User: The target is a PIN domain-containing protein from Moraxellaceae.

Target sequence: MVKRYLLDTHILLWYYTEPEKLSKTAIDILTNDDNQIYVSSASVWGMATKHRKGKLGKAQKILENFETLMIDADFKPLSVNWRHAKLSGEYALNHADPFDRMLVAQTQIEQLILISCDDEINAFPIDVIW

Starting minibinder: QTVEDAIEAYKEFVEAYKAGDEEAVKKLSKVRKMVYQLMAKYNSDPDKAEILSDIKDALFFPDDYEGETPDELIDMIKEELEELKELAENQ

The two are predicted to dock like this:
Amino acid sequence: MVKRYLLDTHILLWYYTEPEKLSKTAIDILTNDDNQIYVSSASVWGMATKHRKGKLGKAQKILENFETLMIDADFKPLSVNWRHAKLSGEYALNHADPFDRMLVAQTQIEQLILISCDDEINAFPIDVIW
Amino acid sequence: QTVEDAIEAYKEFVEAYKAGDEEAVKKLSKVRKMVYQLMAKYNSDPDKAEILSDIKDALFFPDDYEGETPDELIDMIKEELEELKELAENQ
Repeated sequence: MVKRYLLDTHILLWYYTEPEKLSKTAIDILTNDDNQIYVSSASVWGMATKHRKGKLGKAQKILENFETLMIDADFKPLSVNWRHAKLSGEYALNHADPFDRMLVAQTQIEQLILISCDDEINAFPIDVIW
Repeated sequence: QTVEDAIEAYKEFVEAYKAGDEEAVKKLSKVRKMVYQLMAKYNSDPDKAEILSDIKDALFFPDDYEGETPDELIDMIKEELEELKELAENQ
């Protein structure tokens, strides 16, 4: 059965920069050609924003080579639409990073499985794996 | 995944790359995935992990290796894979 996954922003970053931080489960999912792996525009936006502010120096190579890296890994783009944005803003949880809230909303609406090691995400009504 | 499997896959990539074969891109993707499986297998072994990290950097970011010809980079990756094989066999 084909499974559809969404990458948490840190998982996307680590895949190219520090894959030793990925769990064995995440590696097995990401290296199985039968799986569909999505990367959200919210993750790209979040990485670019933090990098411009002097954070996530390791994101530079990913941002500079983004299209080639996504094509080579067969990572599928996931655009943000108004339903994603509305749900992201409506979650009652406080203090969540707005980019992370967007990933959660997209996971829920698009019926994906989020690859994430963030324990706080488990409180949301979505499937998370690590 | 064994180190020998990755060596053979890399050899197939190199052959396709030098022939100008359109399949070279797909073969390189296969090698990258094998390296990641080996990184997961050896994540608690610092000597093997270091070699695998160097191989990963060379496979994903060859443009960072200024002054290396494509043949020199290929030879470097082959040597690192053989070193990894020797470490795996001697334990």

All structures and binding effects here, however believable, are computed rather than measured.

The first trial is p.Lys33Met. In helix 2, the binder's Lys33 rests against target Thr31 and forms a salt bridge with target Asp33. What happens?

Reply: The edit is expected to reduce affinity greatly, and no reliable bound arrangement emerges. Methionine has similar reach but probably leaves the aspartate without a polar partner.

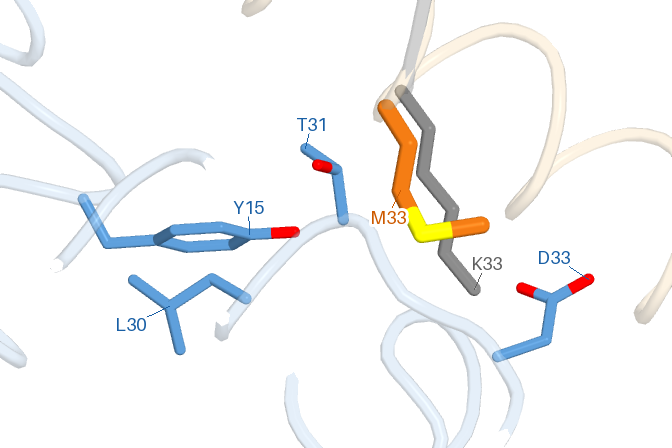
The p.Lys33Met site near target Thr31 and Asp33, with the old side chain gray, the new one orange and target residues blue. In every panel, a dashed line is a polar contact in that particular model; the text follows the consensus of the predictions, so the two can differ.

User: What about p.Met39Arg? This helix 2 methionine lies against target Pro19.

Reply: A much weaker binder is expected, with no dependable placement on the target. A charged group may be a poor match for proline's nonpolar ring.

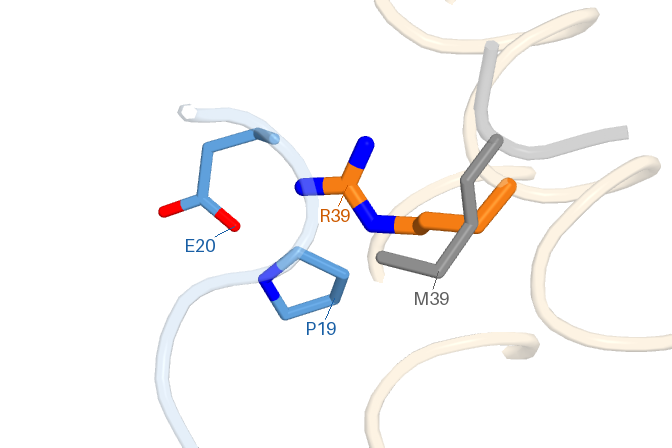
The p.Met39Arg site with target Pro19 and Glu20.

User: Next is p.Gln37Leu, also in helix 2. The glutamine hydrogen-bonds to target Asp28 and Thr31 and leans on the latter.

Reply: Expected affinity falls sharply, and the complex is uncertain. Leucine's side chain cannot make either hydrogen bond, which is the likely cost.

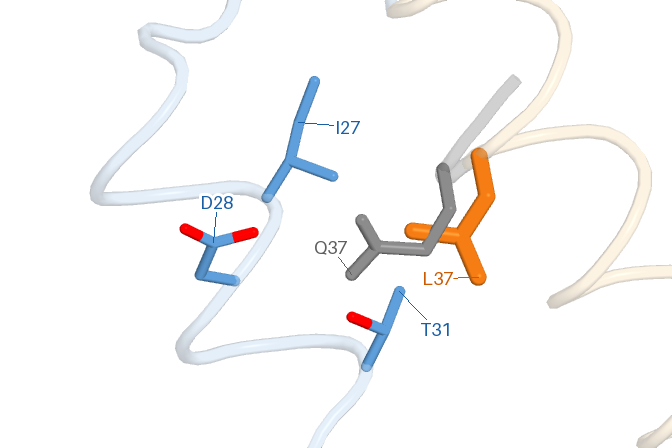
The p.Gln37Leu site with target Ile27, Asp28 and Thr31.

User: And p.Lys33Arg, replacing the lysine that meets target Thr31 and Asp33?

Reply: This is expected to reduce affinity, so the starting design remains the current lead. Arginine keeps both contacts, including the salt bridge, so they don't explain the loss. Its bulkier tip may fit less well.

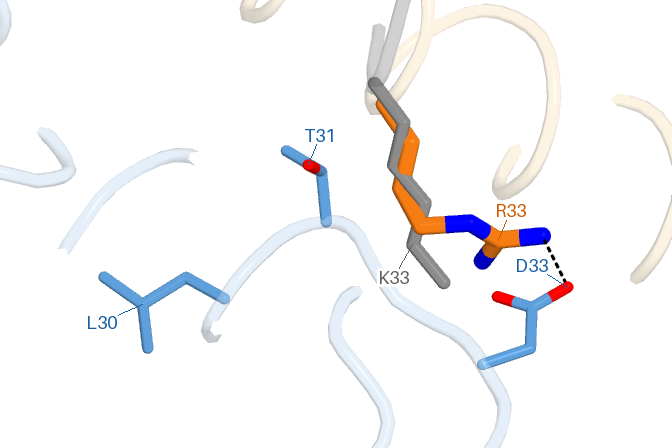
The p.Lys33Arg site with target Leu30, Thr31 and Asp33.

User: Now p.Arg32Lys + p.Ser44Gly. The helix 2 arginine forms a salt bridge with target Asp72, while the loop serine has no lasting target contact.

Reply: The pair is expected to enhance affinity and becomes the current lead. Lysine retains the bridge, glycine stays clear of the target, and binder Lys56 gains a hydrogen bond to the backbone of target Tyr16. Glycine might relax the loop, but neither edit can be credited alone.

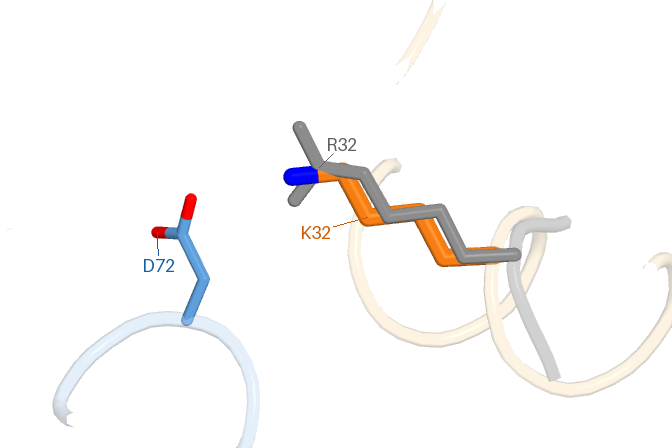
The p.Arg32Lys site with target Asp72.

User: How does p.Gln37His fare? In the current lead, the glutamine hydrogen-bonds to target Lys24, Asp28 and Thr31.

Reply: It is expected to be a weaker binder. Histidine holds only Thr31, suggesting that a rigid ring cannot serve all three partners. Binder Lys56 also loses its bond to target Tyr16, and binder Phe61 its contact with target Leu69.

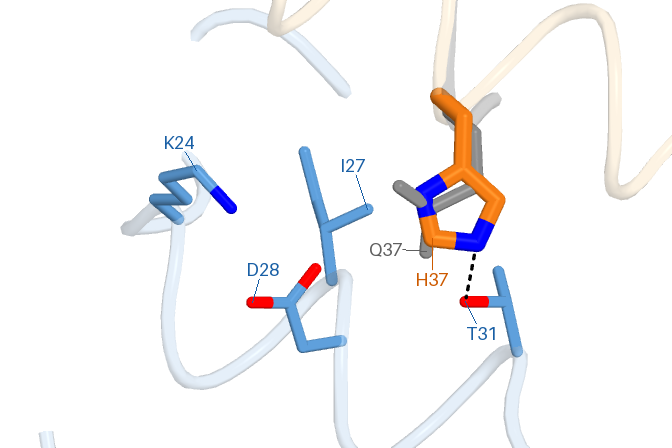
The p.Gln37His site with target Lys24, Asp28 and Thr31.

User: Consider p.Tyr36Asp + p.Ala40Pro, both in helix 2. The tyrosine sits against target Tyr15 and Pro19 and hydrogen-bonds to the Tyr15 backbone. The alanine touches target Ile27.

Reply: Together they are expected to reduce affinity severely, leaving no trustworthy bound model. Aspartate removes the aromatic surface and proline tends to break helices, so either could be responsible.

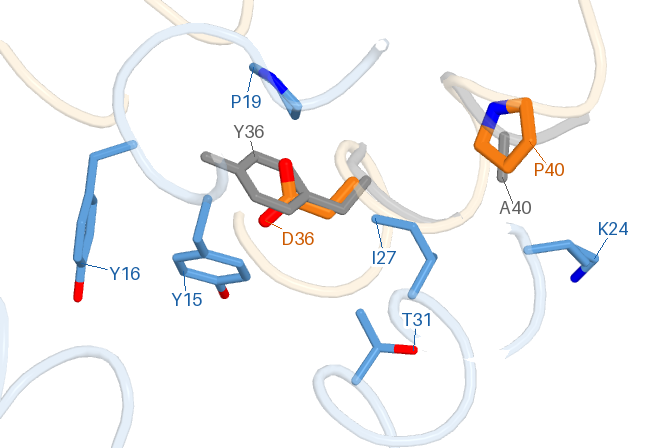
The p.Tyr36Asp + p.Ala40Pro variant overlaid on the earlier design's pose, with target Tyr15, Pro19 and Ile27.

User: What of p.Lys33Arg + p.Phe61Met? The lysine pairs with target Asp33, and the loop phenylalanine contacts target Lys61 and Leu69.

Reply: A far weaker binder is expected, again with uncertain placement. The arginine was unfavorable alone, and losing the aromatic ring may add to that.

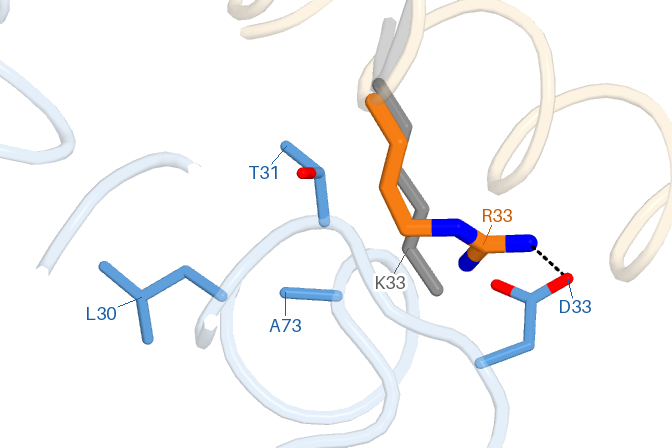
The p.Lys33Arg site with target Thr31 and Asp33.

User: Then p.Phe60Val, in helix 3, where the phenylalanine lies against target Tyr16?

Reply: This is expected to enhance affinity greatly, making it the current lead. Valine still touches Tyr16, and now binder Phe61 does too. The smaller side chain probably lets its neighbor settle against the tyrosine.

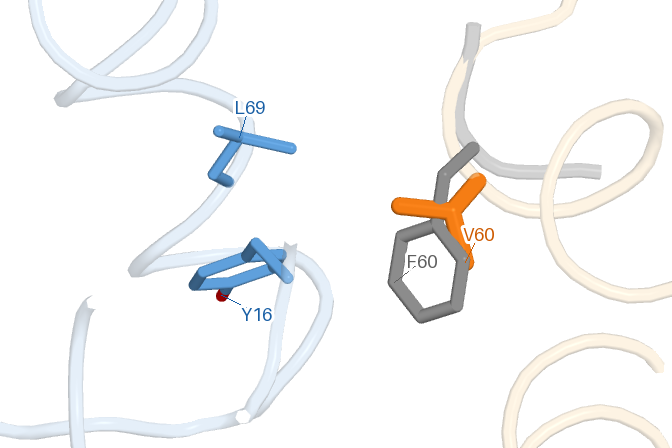
The p.Phe60Val site with target Tyr16 and Leu69.

User: What does p.Tyr36Trp do to the position facing target Tyr15 and Pro19?

Reply: It is expected to reduce affinity steeply. Tryptophan preserves both contacts and the backbone hydrogen bond, but binder Lys56 loses its bond to target Tyr16. The larger ring may disturb the surrounding fit.

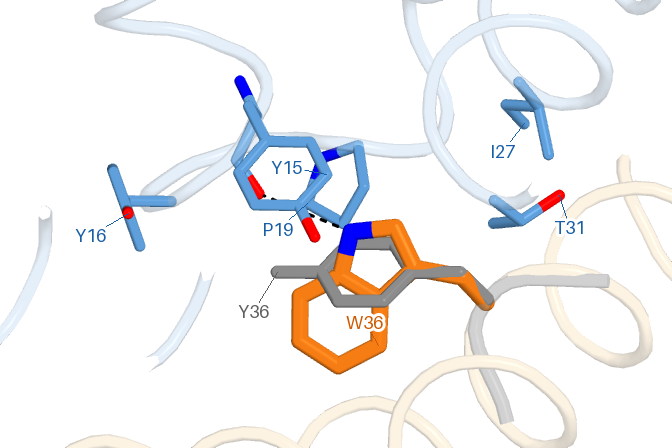
The p.Tyr36Trp site with target Tyr15, Tyr16 and Pro19.

User: Next, p.Asn43Tyr. This loop asparagine hydrogen-bonds to the backbone of target Glu20.

Reply: The variant is expected to be a weaker binder. Tyrosine lies against Glu20 and bonds instead to the backbones of target Pro19 and Leu22. These added contacts don't account for the decline.

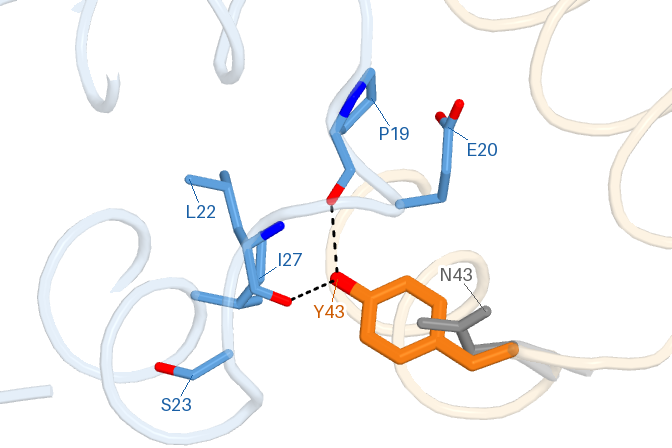
The p.Asn43Tyr site with target Pro19, Glu20 and Leu22.

User: And p.Lys32Arg + p.Asp63Met? The lysine bridges to target Asp72, and the loop aspartate makes no consistent target contact.

Reply: A stronger binder is expected, and it becomes the current lead. The restored arginine keeps the salt bridge, presses against Asp72 and hydrogen-bonds to its backbone, while methionine reaches target Asn65. Both plausibly extend the interface, though their shares are unknown.

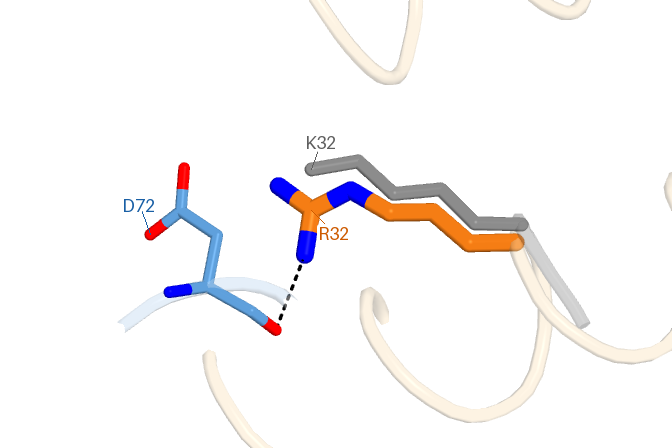
The p.Lys32Arg site with target Asp72.

User: What about p.Lys33Tyr + p.Tyr36Trp? The lysine meets target Thr31 and Asp33, and the tyrosine meets target Tyr15 and Pro19.

Reply: Expected affinity drops heavily. Both new rings touch target Ile27, but the salt bridge to Asp33 and position 36's backbone hydrogen bond vanish. Binder Arg32 trades its bridge to target Asp72 for a bond to Tyr15, and binder Gln37 loses target Lys24. The extra bulk seems to disrupt the polar pairings, though tryptophan was already costly alone.

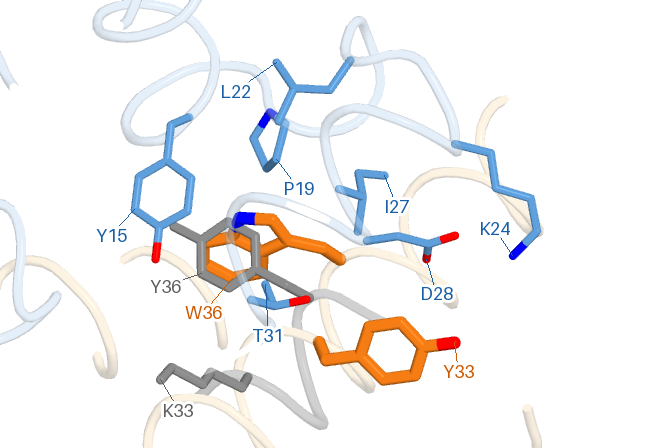
The p.Lys33Tyr + p.Tyr36Trp sites with target Tyr15, Pro19, Ile27 and Thr31.

User: And p.Tyr36Phe, removing just the hydroxyl that bonds to the backbone of target Tyr15?

Reply: This is expected to be a much weaker binder. The ring still rests on target Tyr15 and Pro19, but the hydrogen bond is gone. Given the tryptophan result, the site appears to need both that bond and tyrosine's shape.

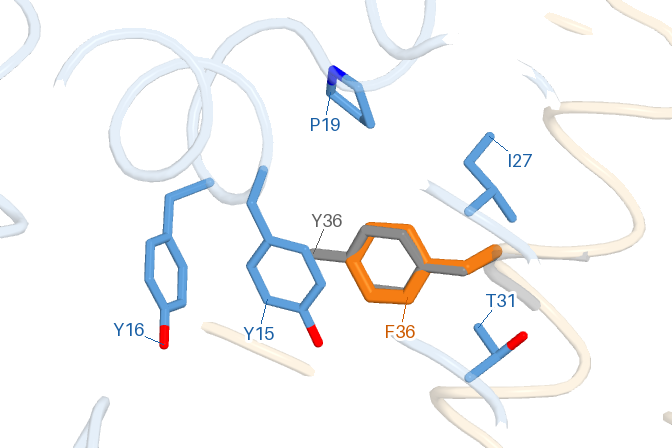
The p.Tyr36Phe site with target Tyr15 and Pro19.

User: How does p.Lys33Arg + p.Phe61Met do on the current lead? The lysine still pairs with target Asp33, and the phenylalanine now contacts target Tyr16, Lys61 and Leu69.

Reply: The combination is expected to reduce affinity, though less drastically than before. Arginine keeps the bridge, methionine retains only Leu69, and binder Gln37 loses its bond to target Lys24. A flexible chain probably covers this patch less well than a ring, but the arginine may share the blame.

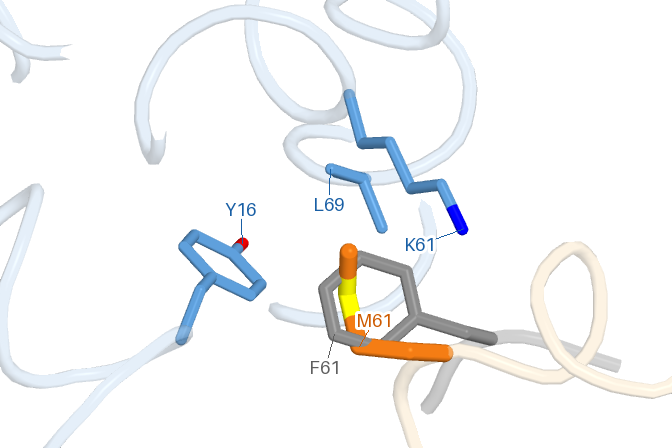
The p.Phe61Met site with target Tyr16, Lys61 and Leu69.

User: What about p.Lys33Gln, at the same lysine beside target Thr31 and Asp33?

Reply: Affinity is expected to stay about the same, and the current lead is kept. Glutamine touches Thr31 and replaces the salt bridge with a hydrogen bond to Asp33. A slim polar partner seems sufficient, even without charge.

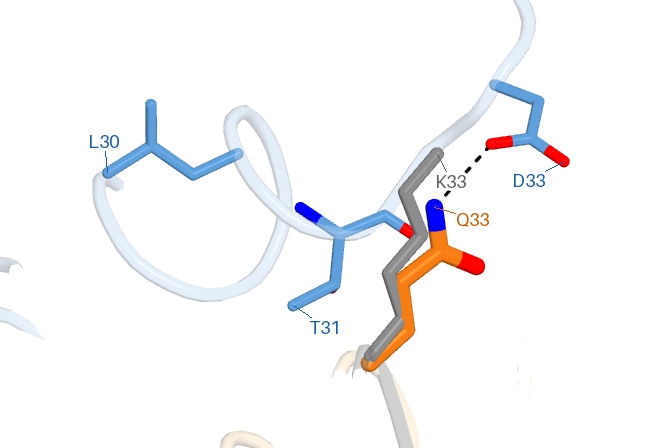
The p.Lys33Gln site with target Thr31 and Asp33.

User: And p.Phe61Lys, replacing the ring against target Tyr16, Lys61 and Leu69?

Reply: It is expected to reduce affinity greatly. The new lysine finds no stable contact and the binder shifts, bringing its Val25 and Ser29 onto target Asp72 while its Gln37 loses target Lys24 and Asp28. Lost hydrophobic contact and repulsion from target Lys61 are likely causes.

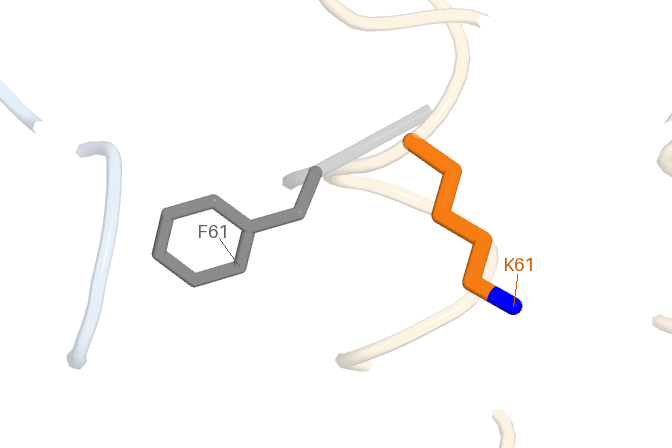
The p.Phe61Lys site, with the earlier binder overlaid on the variant's pose.

User: Which design is best overall, and what does this target want?

Reply: The best carries p.Ser44Gly + p.Phe60Val + p.Asp63Met, with binder position 32 back to arginine. It is expected to be a far stronger binder than the start, and its interface is confidently modelled.

Final sequence: QTVEDAIEAYKEFVEAYKAGDEEAVKKLSKVRKMVYQLMAKYNGDPDKAEILSDIKDALVFPMDYEGETPDELIDMIKEELEELKELAENQ

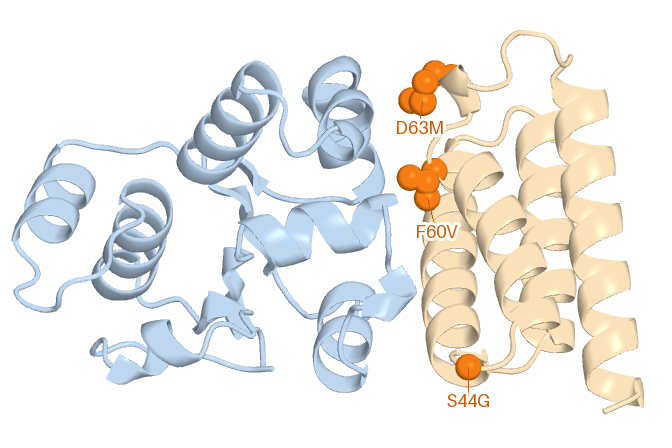
The whole final complex, with the target pale blue, the binder pale orange and side chains that differ from the start as orange spheres.

In the binder's helix 2, the predictions favor tyrosine at 36 for target Tyr15 and Pro19, glutamine at 37 for target Lys24, Asp28 and Thr31, and methionine over arginine at 39. Position 32 suits a positive residue facing target Asp72, and 33 suits lysine or glutamine facing target Asp33.

Further along the binder, they favor a compact valine at 60 beside phenylalanine at 61, which together cover target Tyr16, with the ring also reaching target Lys61 and Leu69. Binder Ala40, Asn43, Lys56 and Asp64 add supporting contacts, while Gly44 and Met63 have support only from paired edits.

The predictions disfavor nonpolar or bulky replacements at binder positions 33 and 37, other rings at 36, tyrosine at 43, and positive charge at 39 or 61.